Interviewer: The target is a DUF2653 family protein from Alicyclobacillus.

Target sequence: MQLHFSEQDVIDACCVYVANHHGGRPEDARVELWYDDGRGFGAYAQAGWRRVQLTEQQIVDAVAEYLAQYHNFNPYELDIHLQFPDESRIEAYIVRRDPVV

Starting minibinder sequence: SLSEEERDRLWEETQAELARIGAEFWEEFERIYAEHSGEEADRLGEENFERTLERNREIMRRYRERAAQ

The predicted pose of the binder on its target:
């Protein structure tokens, strides 16, 4: 089974991540995703007075945590890949391993 | 404008709504894989997830709108 997060879904997950890990509420988090050829994916996040940067792994963790918290996925069964299709939107592609039957 | 306590309550209510949507998602997910198999089950499961994410985006959009008042 293959799942897809739009850019807004990734942003929402990151806002929740910032609130959970740095305090505040997702409404107060401002997240800007970026991609750079040399650095890969990342995000700038402002949570109230705090400014933090999210690494690529932290964005992946945010997507995994969002799926676990609100959709009851087992995060250890998820392979999450950030994508930059059309050089305009940052999205996530998620592959869920089916349980061995 | 909302007080800090009202904003905390709004976020709690929003999380409860997301959790209900998640429970509905899993109920449908279980039904799909009980009644279908192979590519058909995967297709229906992916459609179920896509609809669920659309609902999540709308819930978060309304949350932000209400929080901004």
């Amino acid at each position: 089974m293959q799942l897809h997060f739009s850019e807004q879904d990734v942003i929402d997950a990151c806002c929740v991540y910032v609130a959970n890990h740095h305090g505040g509420r997702p409404e107060d988090a401002r997240v800007e995703l970026w991609y750079d050829d040399g650095r890969g994916f990342g995000a700038y996040a402002q949570a109230g007075w705090r400014r933090v940067q999210l690494t690529e792994q932290q964005i992946v963790d945010a997507v995994a945590e969002y799926l676990a918290q609100y959709h009851n996925f087992n995060p250890y069964e998820l392979d999450i890949h950030l994508q930059f299709p059309d050089e305009s939107r940052i999205e996530a592609y998620i592959v869920r391993r089916d349980p061995v039957v | 404008s909302l007080s800090e306590e009202e904003r905390d309550r709004l976020w709690e209510e929003t999380q409860a709504e997301l959790a209900r949507i998640g429970a509905e998602f899993w109920e449908e997910f279980e039904r799909i894989y009980a009644e279908h198999s192979g590519e058909e089950a995967d297709r229906l499961g992916e459609e179920n997830f896509e609809r669920t994410l659309e609902r999540n985006r709308e819930i978060m959009r309304r949350y932000r709108e209400r929080a901004a008042q």

Designer: All structures and outcomes here come from computation, and no affinity is measured.

Interviewer: What does the binder mutation Leu18→Lys do?

Designer: Predicted binding is much weaker. Leu18, on the binder's first helix, rests against the target's Tyr70, and with lysine there the binder has no reliable placement. A charged tip is probably a poor substitute for a hydrocarbon surface beside that ring. The starting design remains the template.

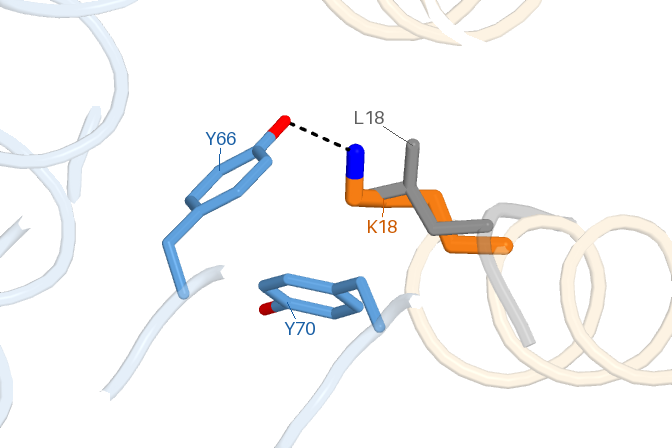
Leu18→Lys near the target's Tyr66 and Tyr70, with the old side chain gray, the new one orange and target residues blue. Dashes in these pictures mark polar contacts in a single prediction; the description keeps to bonds found in a majority of the models.

Interviewer: How about Phe25→Tyr together with Phe49→Arg?

Designer: This design is expected to be a far weaker binder, and its position on the target is uncertain. Phe25 normally meets the target's Phe73, while Phe49, on the second helix, nestles among the target's Leu3, Phe5, Leu67 and Phe73. Putting a charge into that oily cluster is a plausible cause, but the added hydroxyl at 25 could also contribute.

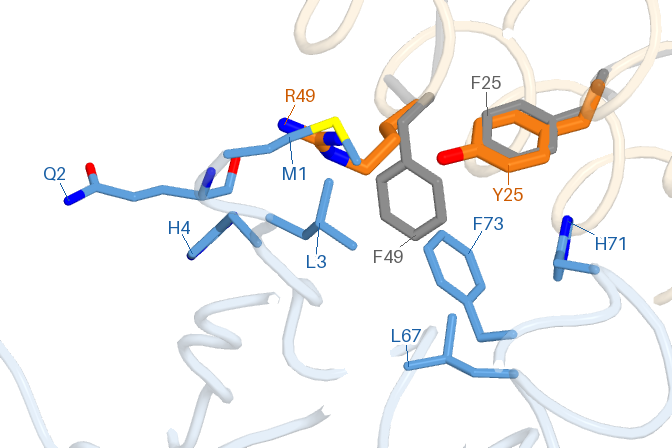
Phe25→Tyr and Phe49→Arg, overlaid on the template's pose, with target residues including Leu3, Leu67 and Phe73.

Interviewer: And Asn56→Phe?

Designer: The predicted effect is strongly negative. Asn56, on the second helix, hydrogen bonds to the target's Tyr66 and His71. Phenylalanine touches both, plus Tyr70, but cannot make those bonds. The binder's Gln15 also loses its bond to the target's Gln69, and its Arg57 loses contact with Gln8. This spot seems to need a compact polar partner.

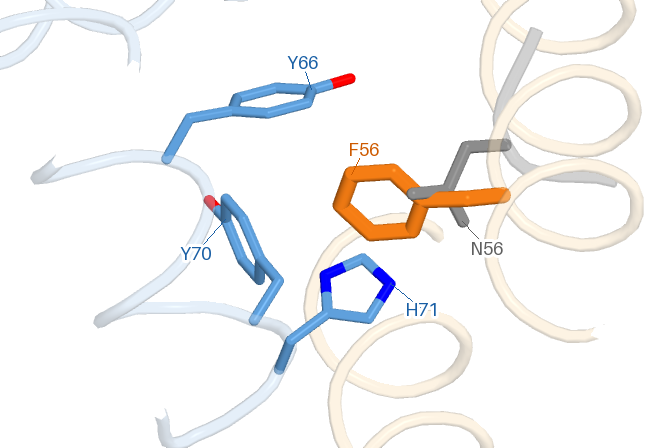
Asn56→Phe beside the target's Tyr66, Tyr70 and His71.

Interviewer: What happens with Gln15→Arg?

Designer: Binding is predicted to be far weaker. Gln15, on the first helix, hydrogen bonds to the target's Gln69 and Tyr70 and lies against the Tyr70 ring. The arginine design has no dependable bound structure, so I can only infer that the longer, charged side chain fits poorly here.

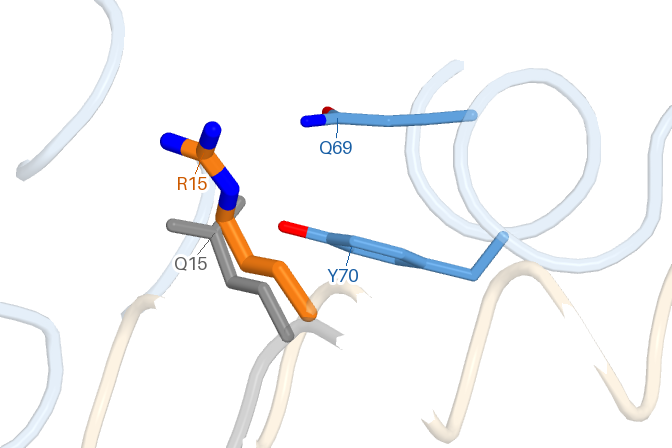
Gln15→Arg beside the target's Gln69 and Tyr70.

Interviewer: What about Gly45→Ala?

Designer: That is expected to be a stronger binder, and it becomes the template. Position 45, on the second helix, only grazes the target's Met1 either way. The gains appear elsewhere: the binder's Phe29 reaches the target's Arg96, Asp42 meets Met1, and Tyr63 adds a hydrogen bond to Glu27. Alanine favors a helix more than glycine does, so it may steady this stretch of the binder.

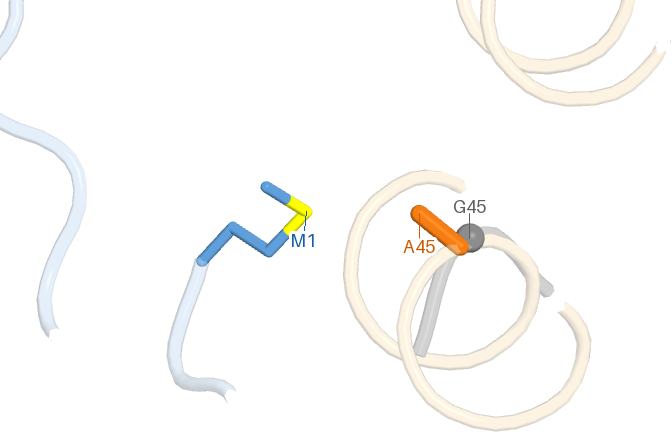
Gly45→Ala near the target's Met1.

Interviewer: With Ala45 in place, how does Leu53→His fare?

Designer: Predicted binding is much weaker. Leu53, on the second helix, sits against the target's Phe5 and Asp9. Histidine keeps both contacts and adds a hydrogen bond to Asp9, but the binder's Arg57 loses its bond to the target's Ser6 and its contact with Gln8. The new bond apparently cannot pay for a polar ring beside Phe5 and a disturbed neighbor.

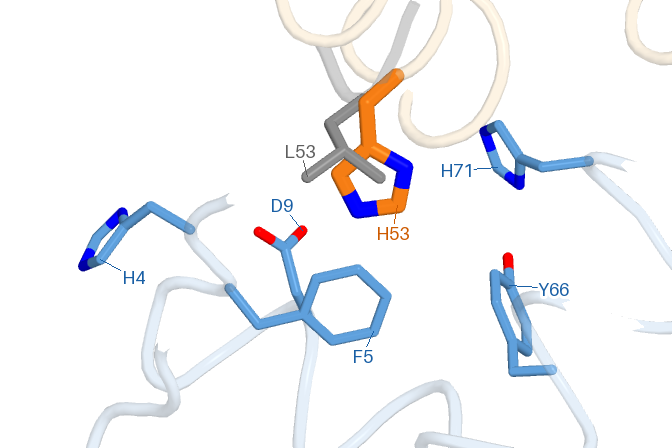
Leu53→His with target residues including Phe5 and Asp9.

Interviewer: What comes of Phe29→Ala?

Designer: The predicted effect is negative. From the first helix, Phe29 spans the target's Met1, Phe73 and Arg96, whereas alanine makes no lasting contact. Other contacts shift: the binder's Trp26 gains a hold on the target's His71 as Phe25 loses one, and Asp42 leaves Met1. Alanine is probably too short to cover this patch.

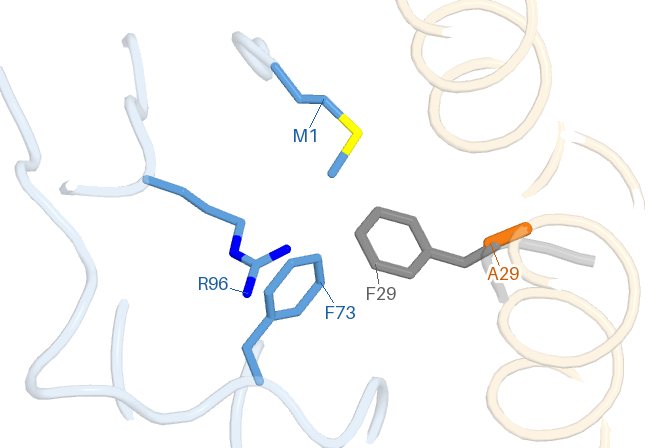
Phe29→Ala with the target's Met1, Phe73 and Arg96.

Interviewer: And Arg7→Lys combined with Leu18→Ile?

Designer: Despite the chemical similarity, it is expected to be a much weaker binder. On the first helix, Lys7 stays beside the target's like-charged Arg25 but lacks the salt bridge Arg7 makes to Glu27. The binder's Tyr63 also loses its bond to the Glu27 backbone. Ile18 still touches the target's Tyr70. The looser grip on Glu27 may matter, though isoleucine's different branching could too.

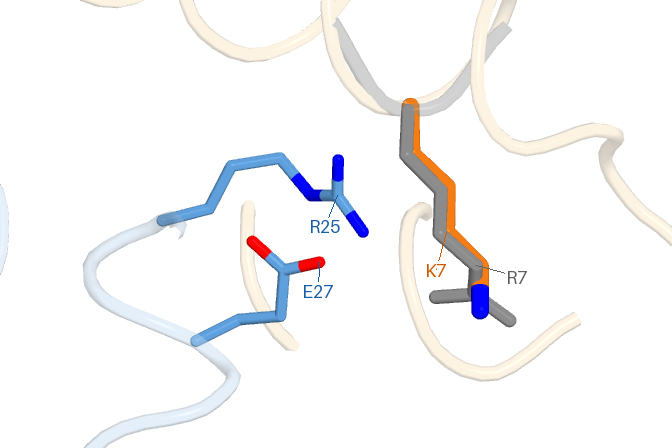
Arg7→Lys beside the target's Arg25 and Glu27.

Interviewer: What about Leu18→Gly with Phe25→Ile?

Designer: Predicted binding is far weaker, with no convincing bound arrangement. In the template, Leu18 covers the target's Tyr70, and Phe25 meets His71 and Phe73. Glycine removes one side chain and may loosen the helix, while isoleucine replaces a flat ring with a shorter, branched group. Either could undermine the fit to these aromatic residues.

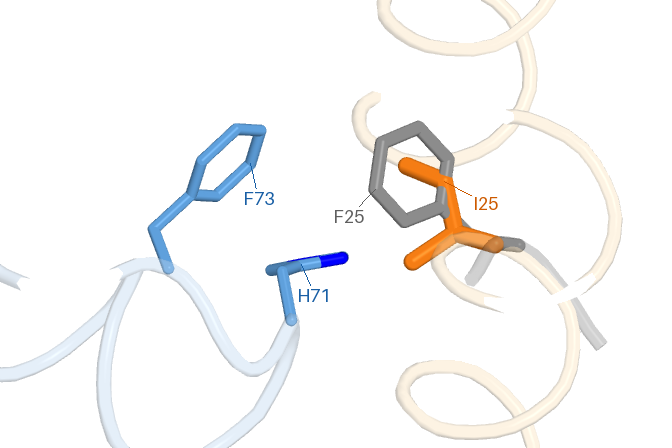
Phe25→Ile, superimposed on the template's pose, near the target's His71 and Phe73.

Interviewer: How does Leu18→Lys behave on the Ala45 template?

Designer: The predicted effect is again strongly negative. Where leucine leans on the target's Tyr70, lysine leaves the binder without a trustworthy placement. Whatever Ala45 contributes, it does not seem to offset a charge here.

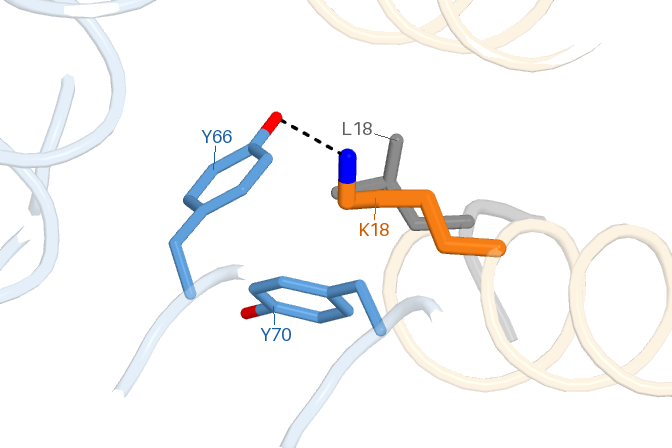
Leu18→Lys near the target's Tyr66 and Tyr70.

Interviewer: And Asn56→Phe on this template?

Designer: It too is expected to be a far weaker binder. The hydrogen bonds to the target's Tyr66 and His71 again give way to ring contacts, and this time the binder's Trp11 slips off the target's Val16. The side effects differ between templates, which points to the lost bonds or the added bulk as the shared cause.

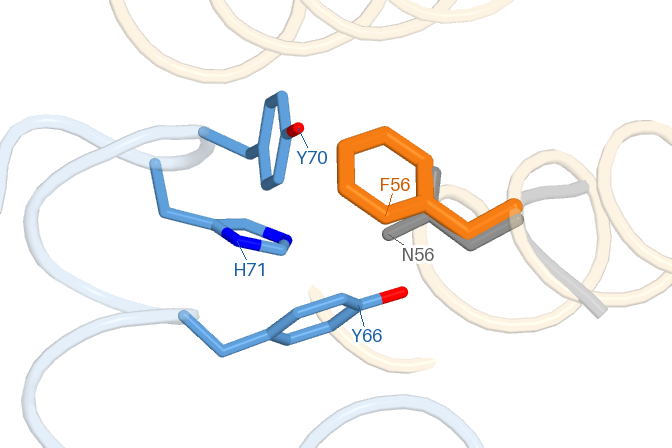
Asn56→Phe among the target's Tyr66, Tyr70 and His71.

Interviewer: What do Phe29→Leu and Phe49→Trp do together?

Designer: They give weaker predicted binding. Leu29 keeps the target's Met1 but misses Phe73 and Arg96. Trp49 retains the target's Leu3, Phe5 and Leu67, adds His71, and hydrogen bonds to the His4 backbone, while the binder's Glu46 loses its bond to the Gln2 backbone. Reduced reach at 29 would fit the alanine result, but tryptophan's own effect cannot be separated out.

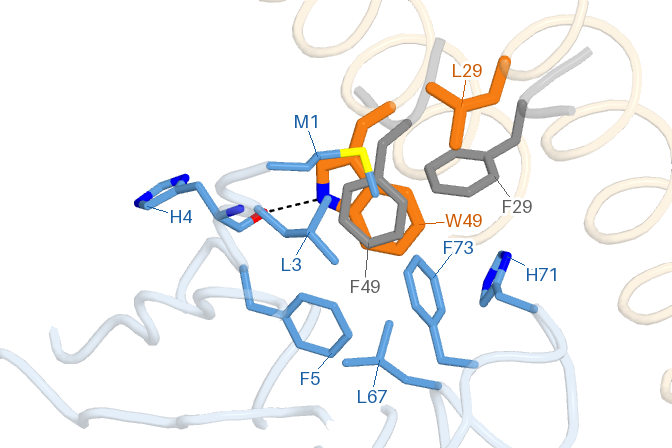
Phe29→Leu and Phe49→Trp with target residues including Met1, Leu3, Phe5, Leu67 and Phe73.

Interviewer: How about Arg7→Met plus Leu18→Arg?

Designer: The predicted effect is large and negative, and the binding arrangement is unresolved. Methionine cannot form Arg7's salt bridge to the target's Glu27, and arginine at 18 brings a charge to the spot facing Tyr70. The second mutation resembles Leu18→Lys, but both may be costly.

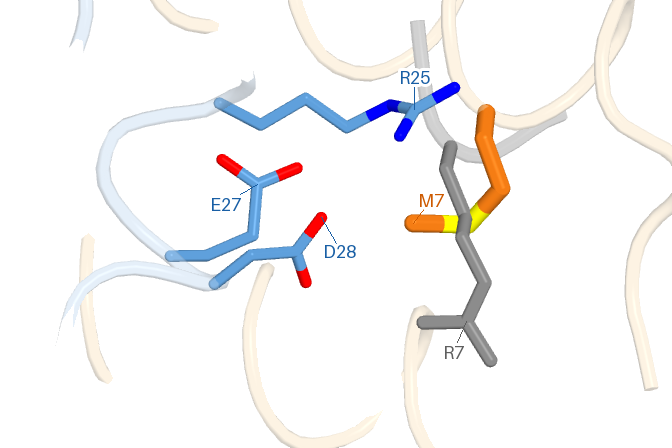
Arg7→Met near the target's Arg25, Glu27 and Asp28.

Interviewer: And Asp8→Tyr with Leu53→Tyr?

Designer: Expect a much weaker binder from that prediction, which settles on no clear placement. Asp8, on the first helix, forms a salt bridge with the target's Arg25 that tyrosine cannot reproduce. At 53, a bulky ring may crowd the target's Phe5 and Asp9, where leucine fits. The pair does not reveal which matters more.

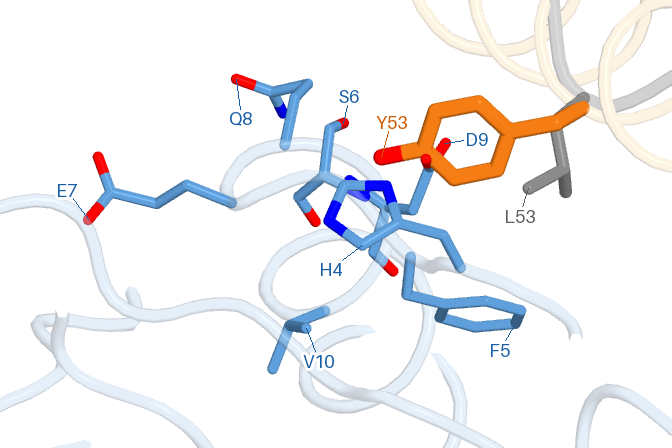
Leu53→Tyr, laid onto the template's pose, with target residues including Phe5, Ser6 and Asp9.

Interviewer: What happens with Asp8→Asn and Trp11→Val?

Designer: Predicted binding is far weaker. Asn8 offers the target's Arg25 a hydrogen bond in place of a salt bridge. One helical turn along, Trp11 covers the target's Val16, Arg25 and Pro26, but valine reaches only Arg25. The binder's Arg7 also loses its bridge to Glu27, Tyr63 loses Pro26, and Phe29 loses Arg96. Removing both a charge and a broad ring probably loosens this whole region.

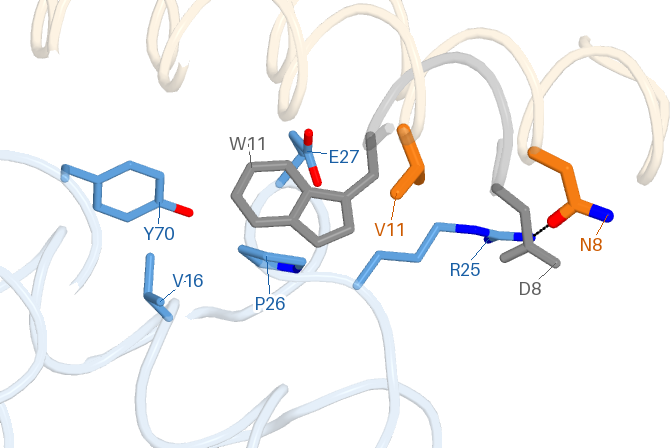
Asp8→Asn and Trp11→Val with target residues including Val16, Arg25, Pro26 and Glu27.

Interviewer: What about Tyr33→Phe?

Designer: Predicted binding is essentially unchanged, so the template keeps Tyr33. Either ring, late in the first helix, just brushes the target's Met1. The binder's Asp42 and Glu46 gain contacts with Met1, while Tyr63 gives up one bond to Glu27. The hydroxyl appears to matter little at this edge.

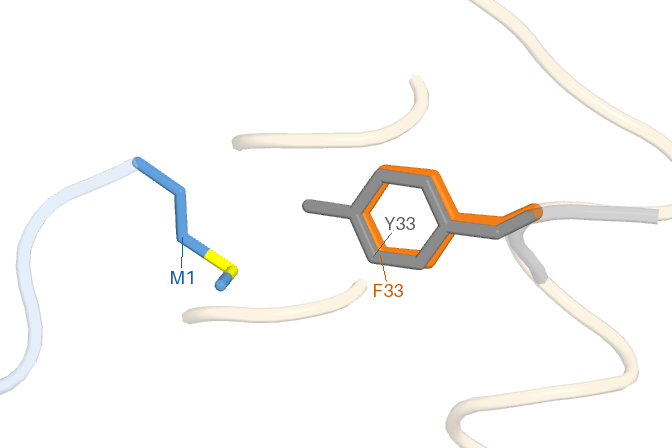
Tyr33→Phe near the target's Met1.

Interviewer: How does Arg64→Phe fare?

Designer: The predicted effect is negative. Arg64, near the end of the second helix, forms a salt bridge with the target's Asp12. Phenylalanine instead lies against the target's Cys15, Pro26 and Glu27. The binder's Glu46 gains Met1, but Arg57 loses Ser6 and Gln8. In this template, the new nonpolar contact does not seem to repay the losses.

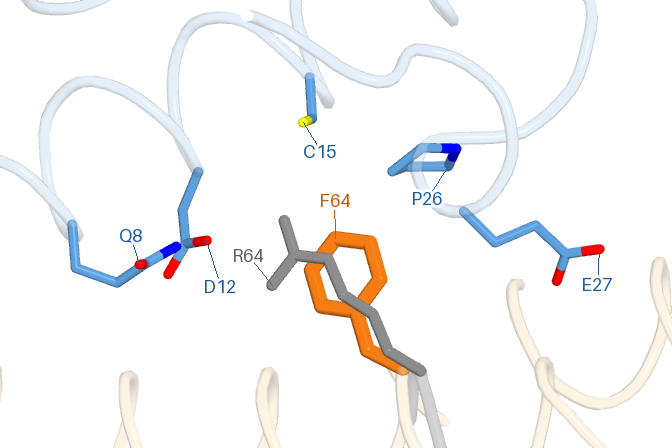
Arg64→Phe with target residues including Asp12, Cys15, Pro26 and Glu27.

Interviewer: And Gln15→Ser together with Arg64→Phe?

Designer: This design is expected to be a stronger binder, and it becomes the template. Ser15 keeps a hydrogen bond to the target's Tyr70 but not to Gln69. Phe64 again trades Asp12 for Cys15, Pro26 and Glu27. The binder's Ala45 now rests on the target's Met1, while Thr52 leaves His71. Since Phe64 alone is predicted to weaken binding, serine makes the difference in its presence. Perhaps the shorter side chain lets the helices settle differently, but the contacts do not establish that, and there is no design with Ser15 alone.

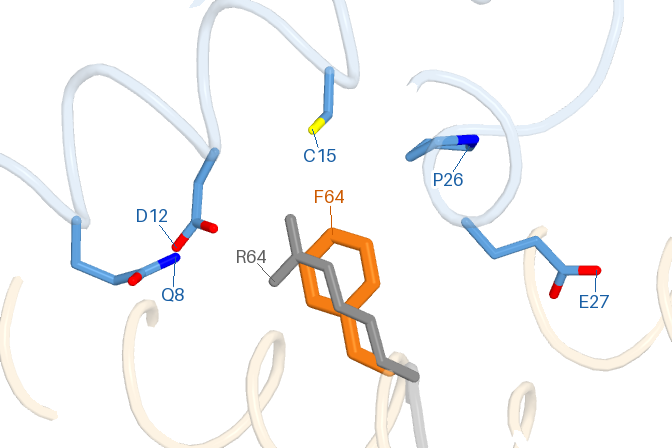
Arg64→Phe with the target's Gln8, Asp12, Cys15, Pro26 and Glu27.

Interviewer: Which design is best overall?

Designer: The one carrying Gln15→Ser, Gly45→Ala and Arg64→Phe. Its predicted binding is stronger than the starting design's, and its interface is modelled with confidence.

Final sequence: SLSEEERDRLWEETSAELARIGAEFWEEFERIYAEHSGEEADRLAEENFERTLERNREIMRRYFERAAQ

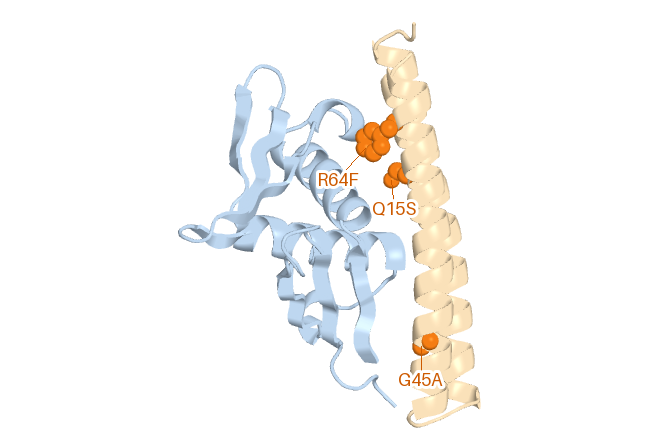
The final complex, with the target pale blue, the binder pale orange and the side chains that differ from the start as orange spheres.

Interviewer: What does this target want from a binder?

Designer: The predictions favor nonpolar coverage of its aromatic and oily surfaces. On the binder, that means leucine at 18 against the target's Tyr70, leucine at 53 against Phe5, and a large ring at 29 across Met1, Phe73 and Arg96. They also favor keeping Phe49 in the cluster around Leu3, Phe5 and Leu67, Phe25 beside His71 and Phe73, and Trp11 over Val16 and Pro26, though the evidence for those three comes from paired mutations.

Among polar contacts, they favor the binder's Asn56 bonding to the target's Tyr66 and His71, and a small neutral partner for Tyr70 at 15. With less certainty, they support the binder's Arg7 and Asp8 pairing with the target's Glu27 and Arg25, respectively. Alanine is preferred over glycine at 45, and phenylalanine at 64 is favored only alongside Ser15.

The predictions argue against positive charge at binder positions 15 and 18, and probably 49, against polar rings at 53 or phenylalanine at 56, and against shrinking Phe29. An extra contact is not enough when it displaces an interaction that already suits the target.